Designing a minibinder against a BFN domain-containing protein from Thermoproteota

This site on the BFN domain-containing protein poses a problem of mixed chemistry. Aromatic rings and prolines lie among polar side chains and backbone groups, so a binder has to cover greasy surfaces without leaving buried polar atoms unpaired. All structures and binding effects here are computed, not measured, and may be mistaken.

Target sequence: MPPPRSSDVLLEARSVTAMVMPNPPHIPVIVLELEDGREFTLYNVPFEIVQALNRLEENSAPMQERRETVFDVLADLRSLIEELGRHLEQVVIDEIDYSTFLYTAKASFNLGGLYMIRRMVPSHAIFLARLFKKPIYVSKRLVDEQEMYERSSSEEGGEEDEDVEP

Starting binder, 68 residues: MPDFTDEDLRRLEENYREIRRRFEELQERYEAAPEGSEEAQRLIHEIGALYQKMMNMKVPIKVMRRDR

Predicted complex (target, then binder):
């Protein structure tokens, strides 16, 4: 457990789904299904991470590029970096910058009682966590915020012939 | 949750409207661009970044609806 951030309640992700949205503009996304049944979505993630995550999960990934990325190499050579994985404890998505509106994840490493916190792009941190099979958390505050705004967007959908509430 | 003054919320609303306008402009240009062209590739990259920002700025949408 990393040093706690003040007052944040954390929700653990039960699943990680990396995909390209089927409708235009076809944005690559990562959807986290959280322990309370809600979802948290990261938009515009690198496509190569979508591919790498699907490969790790043994899903059928399209062979769109023959050249590998660093994510593919790390996955194939996981045994050579296994010690790194042992020190990784968790990834927490708990920060958004209100000037850029970009999320930040914190990857926590325990080096024999010395904690090292790395502030990372969330998709990259998620890849590390999945590579080494470590837990991923999202702060409840961010989940509450995203859920509230998705509900608001659904209410506006009536202009598109969809007035039906779920 | 961060505290937003009336000026902060107005600033967020204006930023969101500008980003949405830009996003819509770029989508029109993308639809008009030859498929697979260098322009289309550049546009889809910019569109993705704007979409991400719009989706993450949902606070201004809710606030703008309340202030009507």
């Amino acid at each position: 457990m990393p040093p706690p951030r003040s007052s944040d309640v954390l929700l653990e992700a039960r699943s990680v789904t990396a995909m390209v949205m089927p409708n235009p503009p076809h944005i690559p996304v990562i959807v986290l299904e959280l322990e309370d049944g809600r979802e948290f979505t990261l938009y515009n993630v690198p496509f190569e991470i979508v591919q790498a995550l699907n490969r790790l999960e043994e899903n059928s990934a399209p062979m769109q590029e023959r050249r590998e990325t660093v994510f593919d190499v790390l996955a194939d050579l996981r045994s050579l970096i296994e010690e790194l994985g042992r020190h990784l404890e968790q990834v927490v998505i708990d920060e958004i910058d209100y000037s850029t509106f970009l999320y930040t994840a914190k990857a926590s490493f325990n080096l024999g009682g010395l904690y090292m916190i790395r502030r990372m792009v969330p998709s990259h941190a998620i890849f590390l966590a999945r590579l080494f099979k470590k837990p991923i958390y999202v702060s409840k505050r961010l989940v509450d915020e995203q859920e509230m705004y998705e509900r608001s967007s659904s209410e506006e959908g009536g202009e598109e012939d969809e007035d039906v509430e779920p | 949750m961060p505290d937003f003054t009336d000026e902060d919320l107005r600033r967020l609303e204006e930023n969101y409207r500008e980003i949405r306008r830009r996003f819509e402009e770029l989508q029109e240009r993308y639809e008009a661009a030859p498929e697979g062209s260098e322009e289309a590739q550049r546009l889809i990259h910019e569109i993705g970044a704007l979409y991400q920002k719009m989706m993450n700025m949902k606070v201004p949408i809710k606030v703008m609806r309340r202030d009507r």

The starting design meets the target mostly through its second helix. Each candidate is made from the best design so far and compared with it, and changes always refer to the binder.

The first candidate combines F4Y and Q52M. Phe4, in helix 1, rests on target Tyr98. Gln52, in helix 2, lies against target Tyr43, Asn44 and Leu102 and hydrogen-bonds to the Tyr43 backbone. The predicted direction for binding is downward. Met52 keeps those neighbours but loses the hydrogen bond, and Tyr4 only grazes Tyr98. Either loss could be responsible, and the starting design stays.

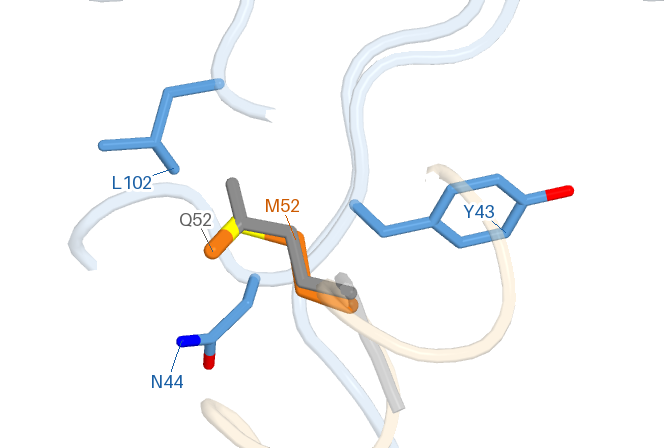
Q52M beside target Tyr43, Asn44 and Leu102, with the old side chain gray, the new one orange and target residues blue. The close-ups each come from a single predicted structure, whose polar contacts are dashed; a bond that most other predictions lack is treated as absent in the text.

Two changes are made in helix 2: K53Q, where lysine lies on target Phe101, and M55V, where methionine lies on target Tyr43. The predicted outcome is an improvement. Gln53 hydrogen-bonds to the backbone of target Thr100 and touches Leu102, while Val55 meets target Tyr149. The binder shifts, bringing its Tyr30, Gln52 and Asn56 against target Pro25, Tyr103 and Ile96, respectively. Its Pro2 and Phe4 leave target Tyr98, and its Tyr51 leaves target Ile27. The new hydrogen bond and smaller side chain may allow better seating, though their shares are unknown. Both changes are carried forward.

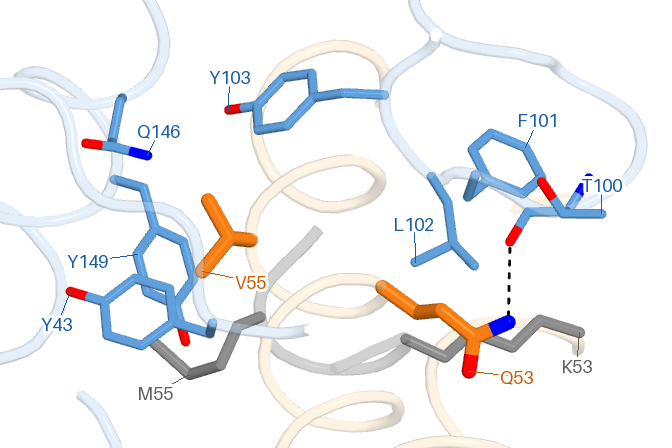
K53Q and M55V with target Tyr43, Thr100, Phe101, Leu102 and Tyr149.

Y30K replaces the helix 1 ring lying on target Pro25, and I47V shortens a helix 2 side chain touching target Pro25 and Ile27. Swapping these in is expected to leave a much weaker binder. No reliable bound arrangement emerges. Both changes take nonpolar surface away from the same target loop, which may explain the result.

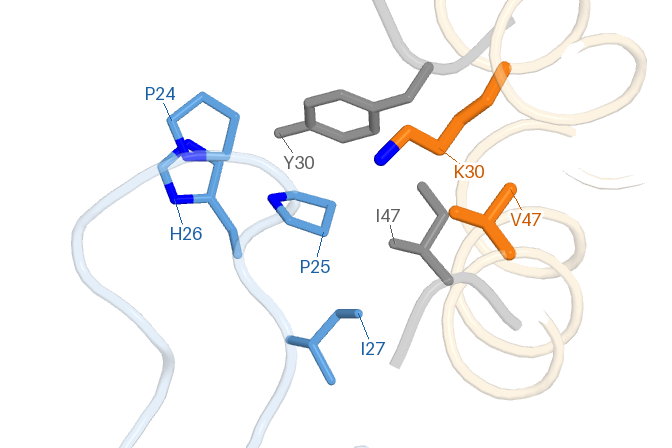
Y30K and I47V at the target loop from Pro24 to Ile27.

The next candidate carries Q52H and M57S. Gln52 has its backbone hydrogen bond and now also touches target Tyr103, while Met57, further along helix 2, covers target Phe101. With these changes, the complex is predicted to form far less readily. Its geometry is uncertain. A rigid histidine may not put a polar atom where glutamine does, and serine offers little to an aromatic ring.

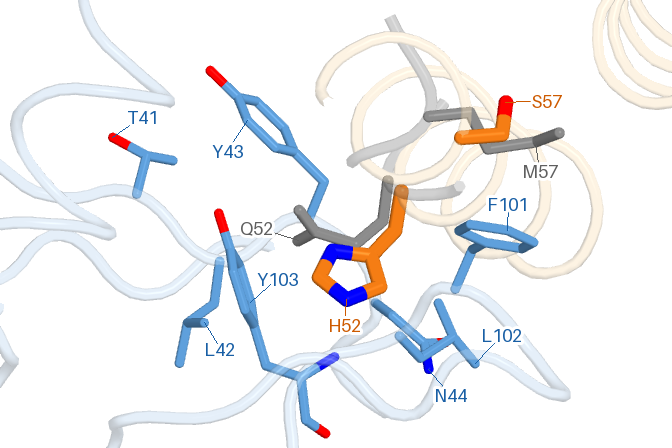
Q52H and M57S overlaid on the earlier pose, near target Tyr43, Asn44, Phe101 and Leu102.

Y51W and Q52I alter adjacent residues that both lean on target Tyr43, with Gln52 also bonding to its backbone. Modelled binding afterwards is far worse than that of the best design so far. The binder cannot be placed with confidence. Isoleucine has no side-chain hydrogen bond to offer, and the larger tryptophan may add crowding.

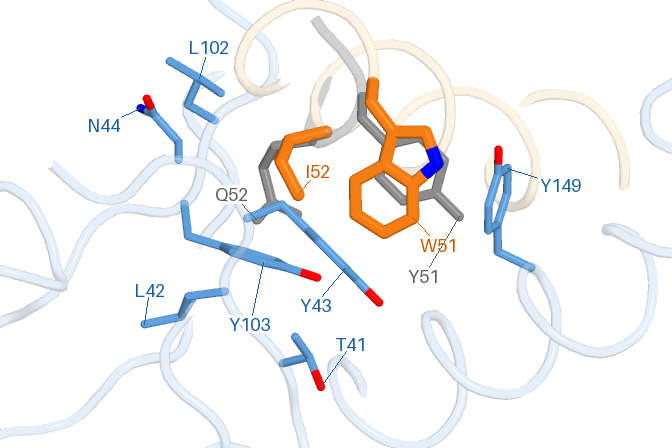
Y51W and Q52I overlaid on the earlier pose, with target Tyr43, Asn44 and Tyr149.

G48L adds a side chain where helix 2 just brushes target Ile27, Tyr43 and Asn44. This change severely compromises predicted affinity. No dependable pose is found, and here a single change is responsible. Although glycine usually destabilizes a helix, its small size probably lets this one approach the target closely.

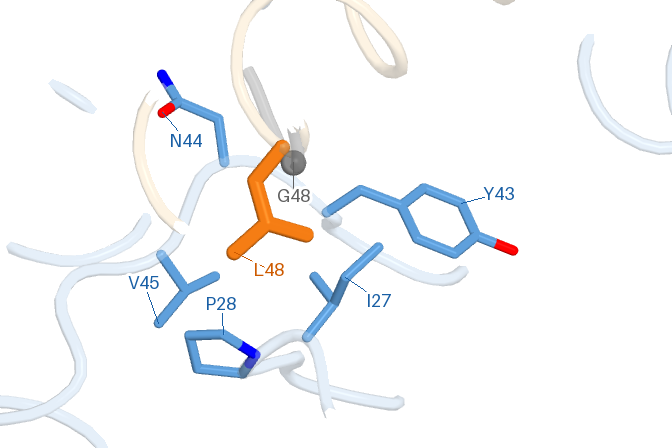
G48L overlaid on the earlier pose, facing target Ile27, Tyr43 and Asn44.

I47N makes the residue on target Pro25 and Ile27 polar, and Y51F removes the hydroxyl from the ring on target Tyr43. The pair moves predicted binding in neither direction. Asn47 scarcely reaches Ile27, but Phe51 touches both Ile27 and Tyr43. Binder Phe23 and Gln27 replace Tyr30 on target Pro25, with Gln27 bonding to its backbone. These gains may offset the losses, suggesting that the loop can be covered in several ways. Neither change is kept.

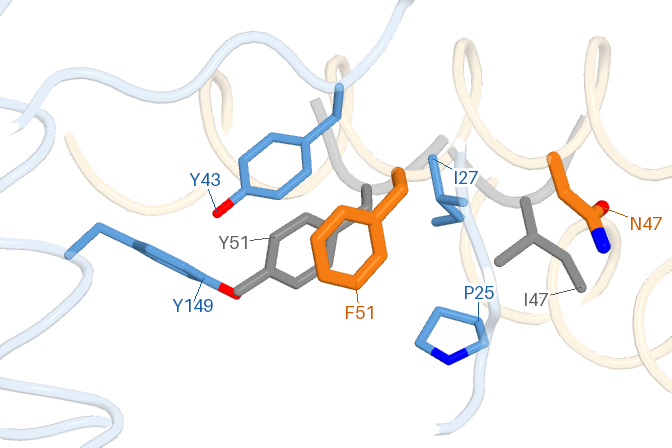
I47N and Y51F with target Pro25, Ile27 and Tyr43.

Another candidate introduces Q52D, at the glutamine bonded to target Tyr43, and R65V, at a late helix 2 arginine that skims target Glu162 and Asp163. The computed outcome is a steep decline. There is no trustworthy pose to inspect. Aspartate is shorter than glutamine, normally cannot donate a hydrogen bond and is costly to bury. Losing a positive charge near the target's acidic tail could also contribute.

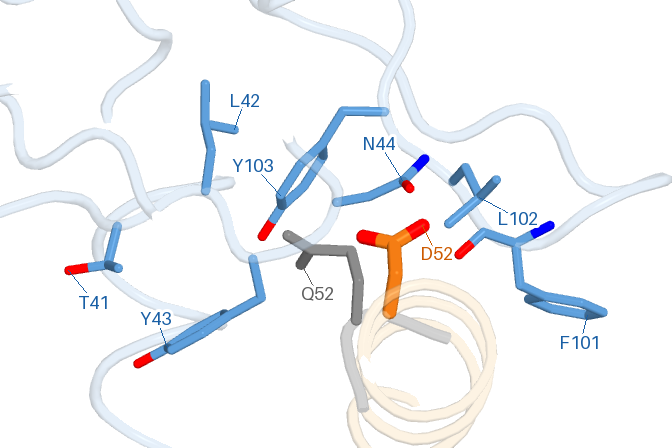
Q52D overlaid on the earlier pose, among target Tyr43, Asn44, Leu102 and Tyr103.

Q52W alone replaces the glutamine set among target Tyr43, Asn44, Leu102 and Tyr103. The swap is predicted to give a far weaker binder. The model settles on no convincing complex. This isolates position 52, where a broad indole probably can neither fit nor reproduce the amide's backbone hydrogen bond.

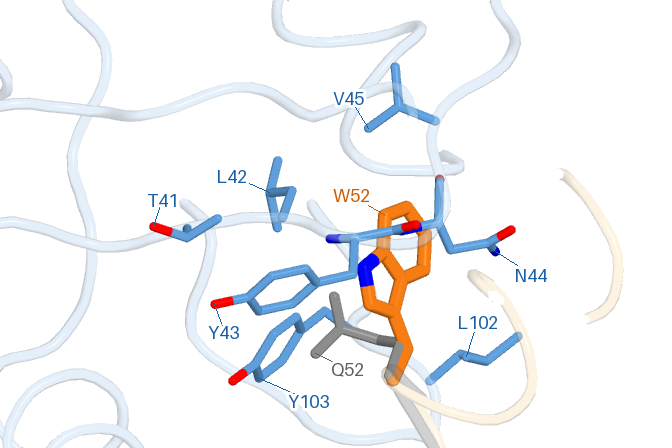
Q52W overlaid on the earlier pose, with target Tyr43, Asn44, Leu102 and Tyr103.

R20K and K62R exchange basic residues. Arg20, in helix 1, has no consistent target contact, while Lys62, in helix 2, hydrogen-bonds to target Ser152. The complex is expected to form about as readily as before. Lys20 has no steady partner either, and Arg62 loses the bond, only brushing target Met148 and Ser152. That bond at the edge of the site seems to add little. The changes are not retained.

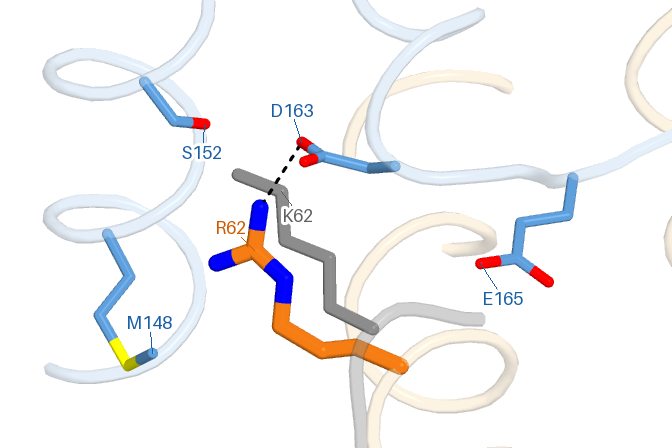
K62R near target Met148 and Ser152.

Q41R and A49L both fall in helix 2, where Gln41 has no lasting target contact and Ala49 lightly touches target Tyr43, Asn44 and Leu102. Predicted binding afterwards is better than that of the best design so far. Leu49 packs against Asn44 and Leu102, Arg41 reaches target Met63, and binder Met1 meets target Tyr98. Leucine plausibly fills space that alanine left open, though arginine may share the credit. Both are carried forward.

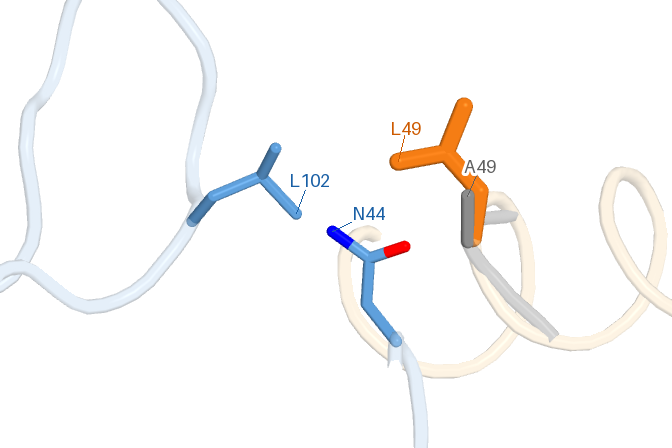
A49L with target Asn44 and Leu102.

Y30N replaces the ring now resting on target Pro24 and Pro25, and Q52K replaces the amide bonded to target Tyr43. Together they sharply compromise computed affinity. The binder's placement becomes unreliable. Lysine can donate hydrogen bonds, but it would bring a charge into a snug position, while asparagine would cover less of the prolines.

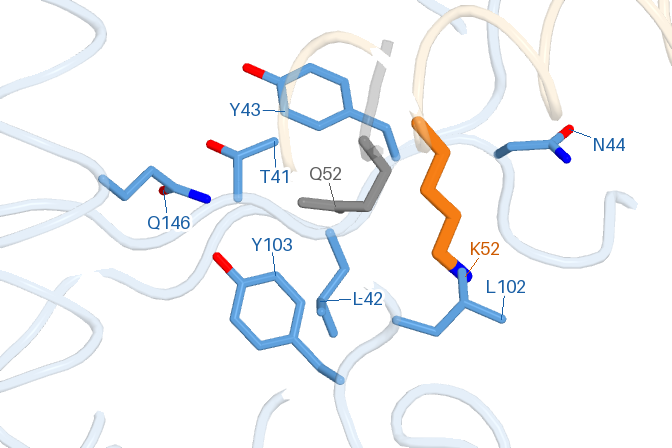
Q52K with target Tyr43, Asn44, Leu102 and Tyr103.

L12Q and R20I lie in helix 1. Leu12 touches target Phe101, and Arg20 now forms a salt bridge with target Asp163. The predicted direction for binding is steeply downward. No credible pose results. Glutamine makes a hydrophobic contact polar, and isoleucine cannot pair with aspartate. Since earlier designs lack a steady salt bridge there, Leu12 is the likelier cause, but it is not tested alone.

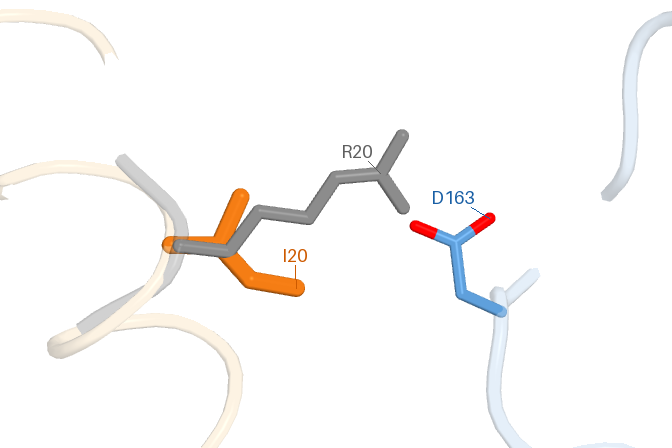
R20I overlaid on the earlier pose, near target Asp163.

G48I and L49F enlarge both the glycine skirting target Ile27, Tyr43 and Asn44 and the leucine lying on target Asn44 and Leu102. The modelled outcome is a large decline. The complex has no well-defined arrangement. Isoleucine probably obstructs the helix as leucine did at position 48, so phenylalanine at 49 cannot be judged separately.

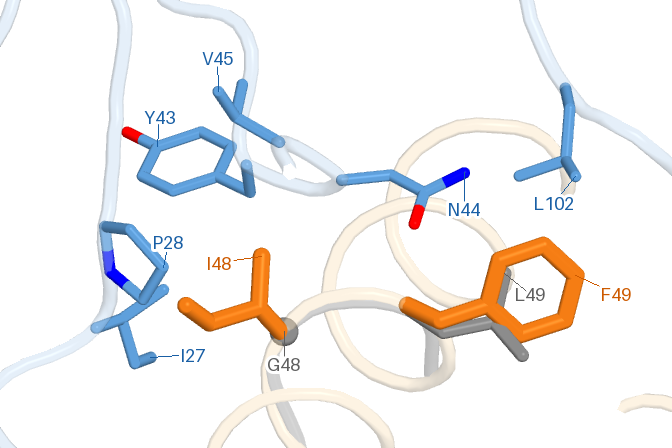
G48I and L49F overlaid on the earlier pose, with target Ile27, Tyr43, Asn44 and Leu102.

Y30M alters the tyrosine on target Pro24 and Pro25, and I44K alters a helix 2 isoleucine touching target Pro25 and Phe47. Swapping them in is expected to weaken binding greatly. The prediction offers no firm pose. A charge on this nonpolar patch is a plausible cause, as is losing a flat ring against the prolines.

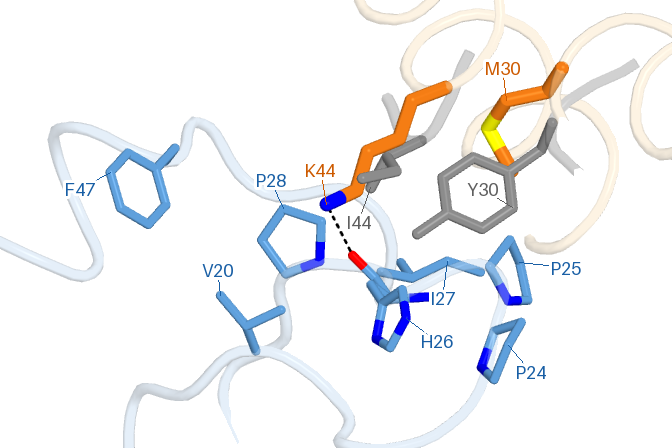
Y30M and I44K with target Pro24, Pro25 and Phe47.

H45Q changes a helix 2 histidine that makes only glancing contact with target Val45. With it, the complex is predicted to form more readily. Gln45 hydrogen-bonds to the backbone of target Val45 and Phe47 and lies against Pro46 and Phe47. Binder Arg41 also touches Phe47 and Val55 meets target Tyr43, while Met1 leaves target Tyr98. The flexible amide appears to reach backbone groups at the start of a target helix that the ring could not. The change is carried forward.

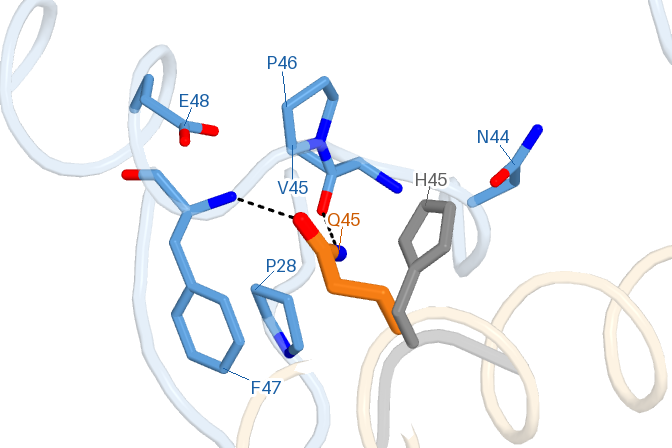
H45Q with target Val45, Pro46 and Phe47.

M1L changes the binder's first residue, in a loop with no stable target contact. Computed binding is on par with that of the best design so far. Leu1 just grazes target Tyr98, and binder Val55 loses its contact with target Tyr43. A loose terminus probably contributes little, and Met1 stays.

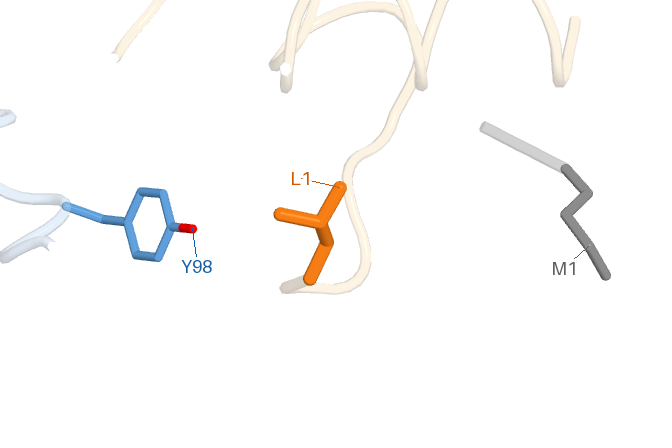
M1L near target Tyr98, with the old binder overlaid on the new pose.

G48Y puts a ring at the glycine beside target Ile27, Tyr43 and Asn44, and M57Y puts another at the methionine on target Phe101. The pair badly compromises predicted affinity. No bound arrangement is reliable. Crowding at position 48 again seems a sufficient explanation, leaving the effect of Tyr57 unknown.

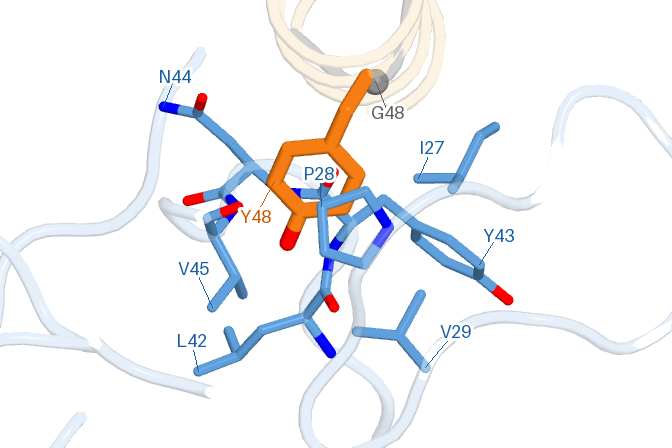
G48Y overlaid on the earlier pose, against target Ile27, Tyr43 and Asn44.

M1L is paired with V63I, late in helix 2, and neither original residue has a steady target partner. Predicted binding shows no clear movement either way. Neither replacement finds a partner, and binder Val55 again leaves target Tyr43. These mild changes probably lie too far outside the interface to matter, and neither is kept.

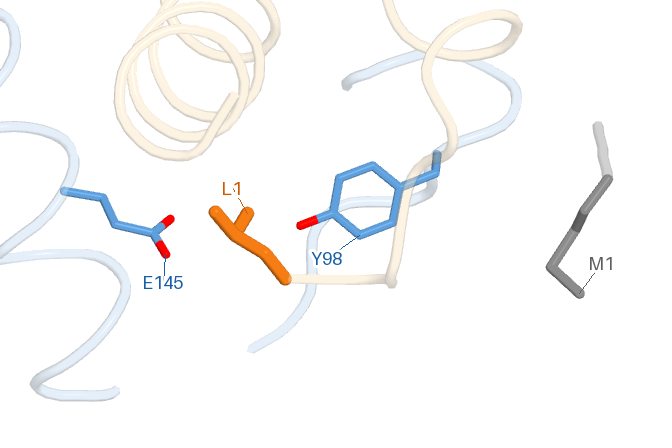
M1L with target Tyr98 and Glu145, the old binder overlaid on the new pose.

The best design overall carries Q41R, H45Q, A49L, K53Q and M55V. It is predicted to bind far better than the starting design, with a confidently modelled interface.

Final sequence: MPDFTDEDLRRLEENYREIRRRFEELQERYEAAPEGSEEARRLIQEIGLLYQQMVNMKVPIKVMRRDR

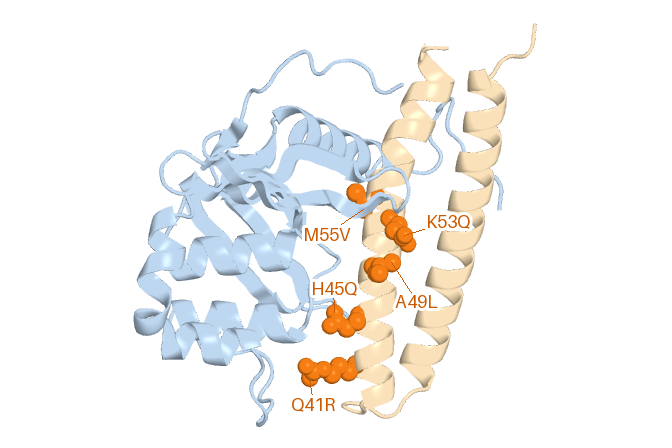
The whole final complex, with the target pale blue, the binder pale orange and side chains that differ from the start as orange spheres.

Against this target, the predictions favor a close-lying helix whose neutral amides bond to the target's backbone: Gln45 to Val45 and Phe47, Gln52 to Tyr43, Gln53 to Thr100, and Asn56 to Phe101. Single changes support glutamine at 45 and 52, and every candidate replacing Gln52 fares worse. They also favor glycine at binder position 48, where each bulky replacement comes with a large predicted loss.

Around that core, the predictions favor nonpolar packing, although the evidence comes from paired changes. Binder Tyr30 and Ile44 cover target Pro25, Leu12 and Met57 cover target Phe101, Leu49 meets target Asn44, and Tyr51 and a compact Val55 meet target Tyr43. Conservative changes at binder positions 1, 62 and 63 appear tolerated, as does I47N together with Y51F. The things to avoid are bulk at 48, loss of the amide at 52, and charged or small polar replacements on the Pro25 and Phe101 patches without other packing to compensate.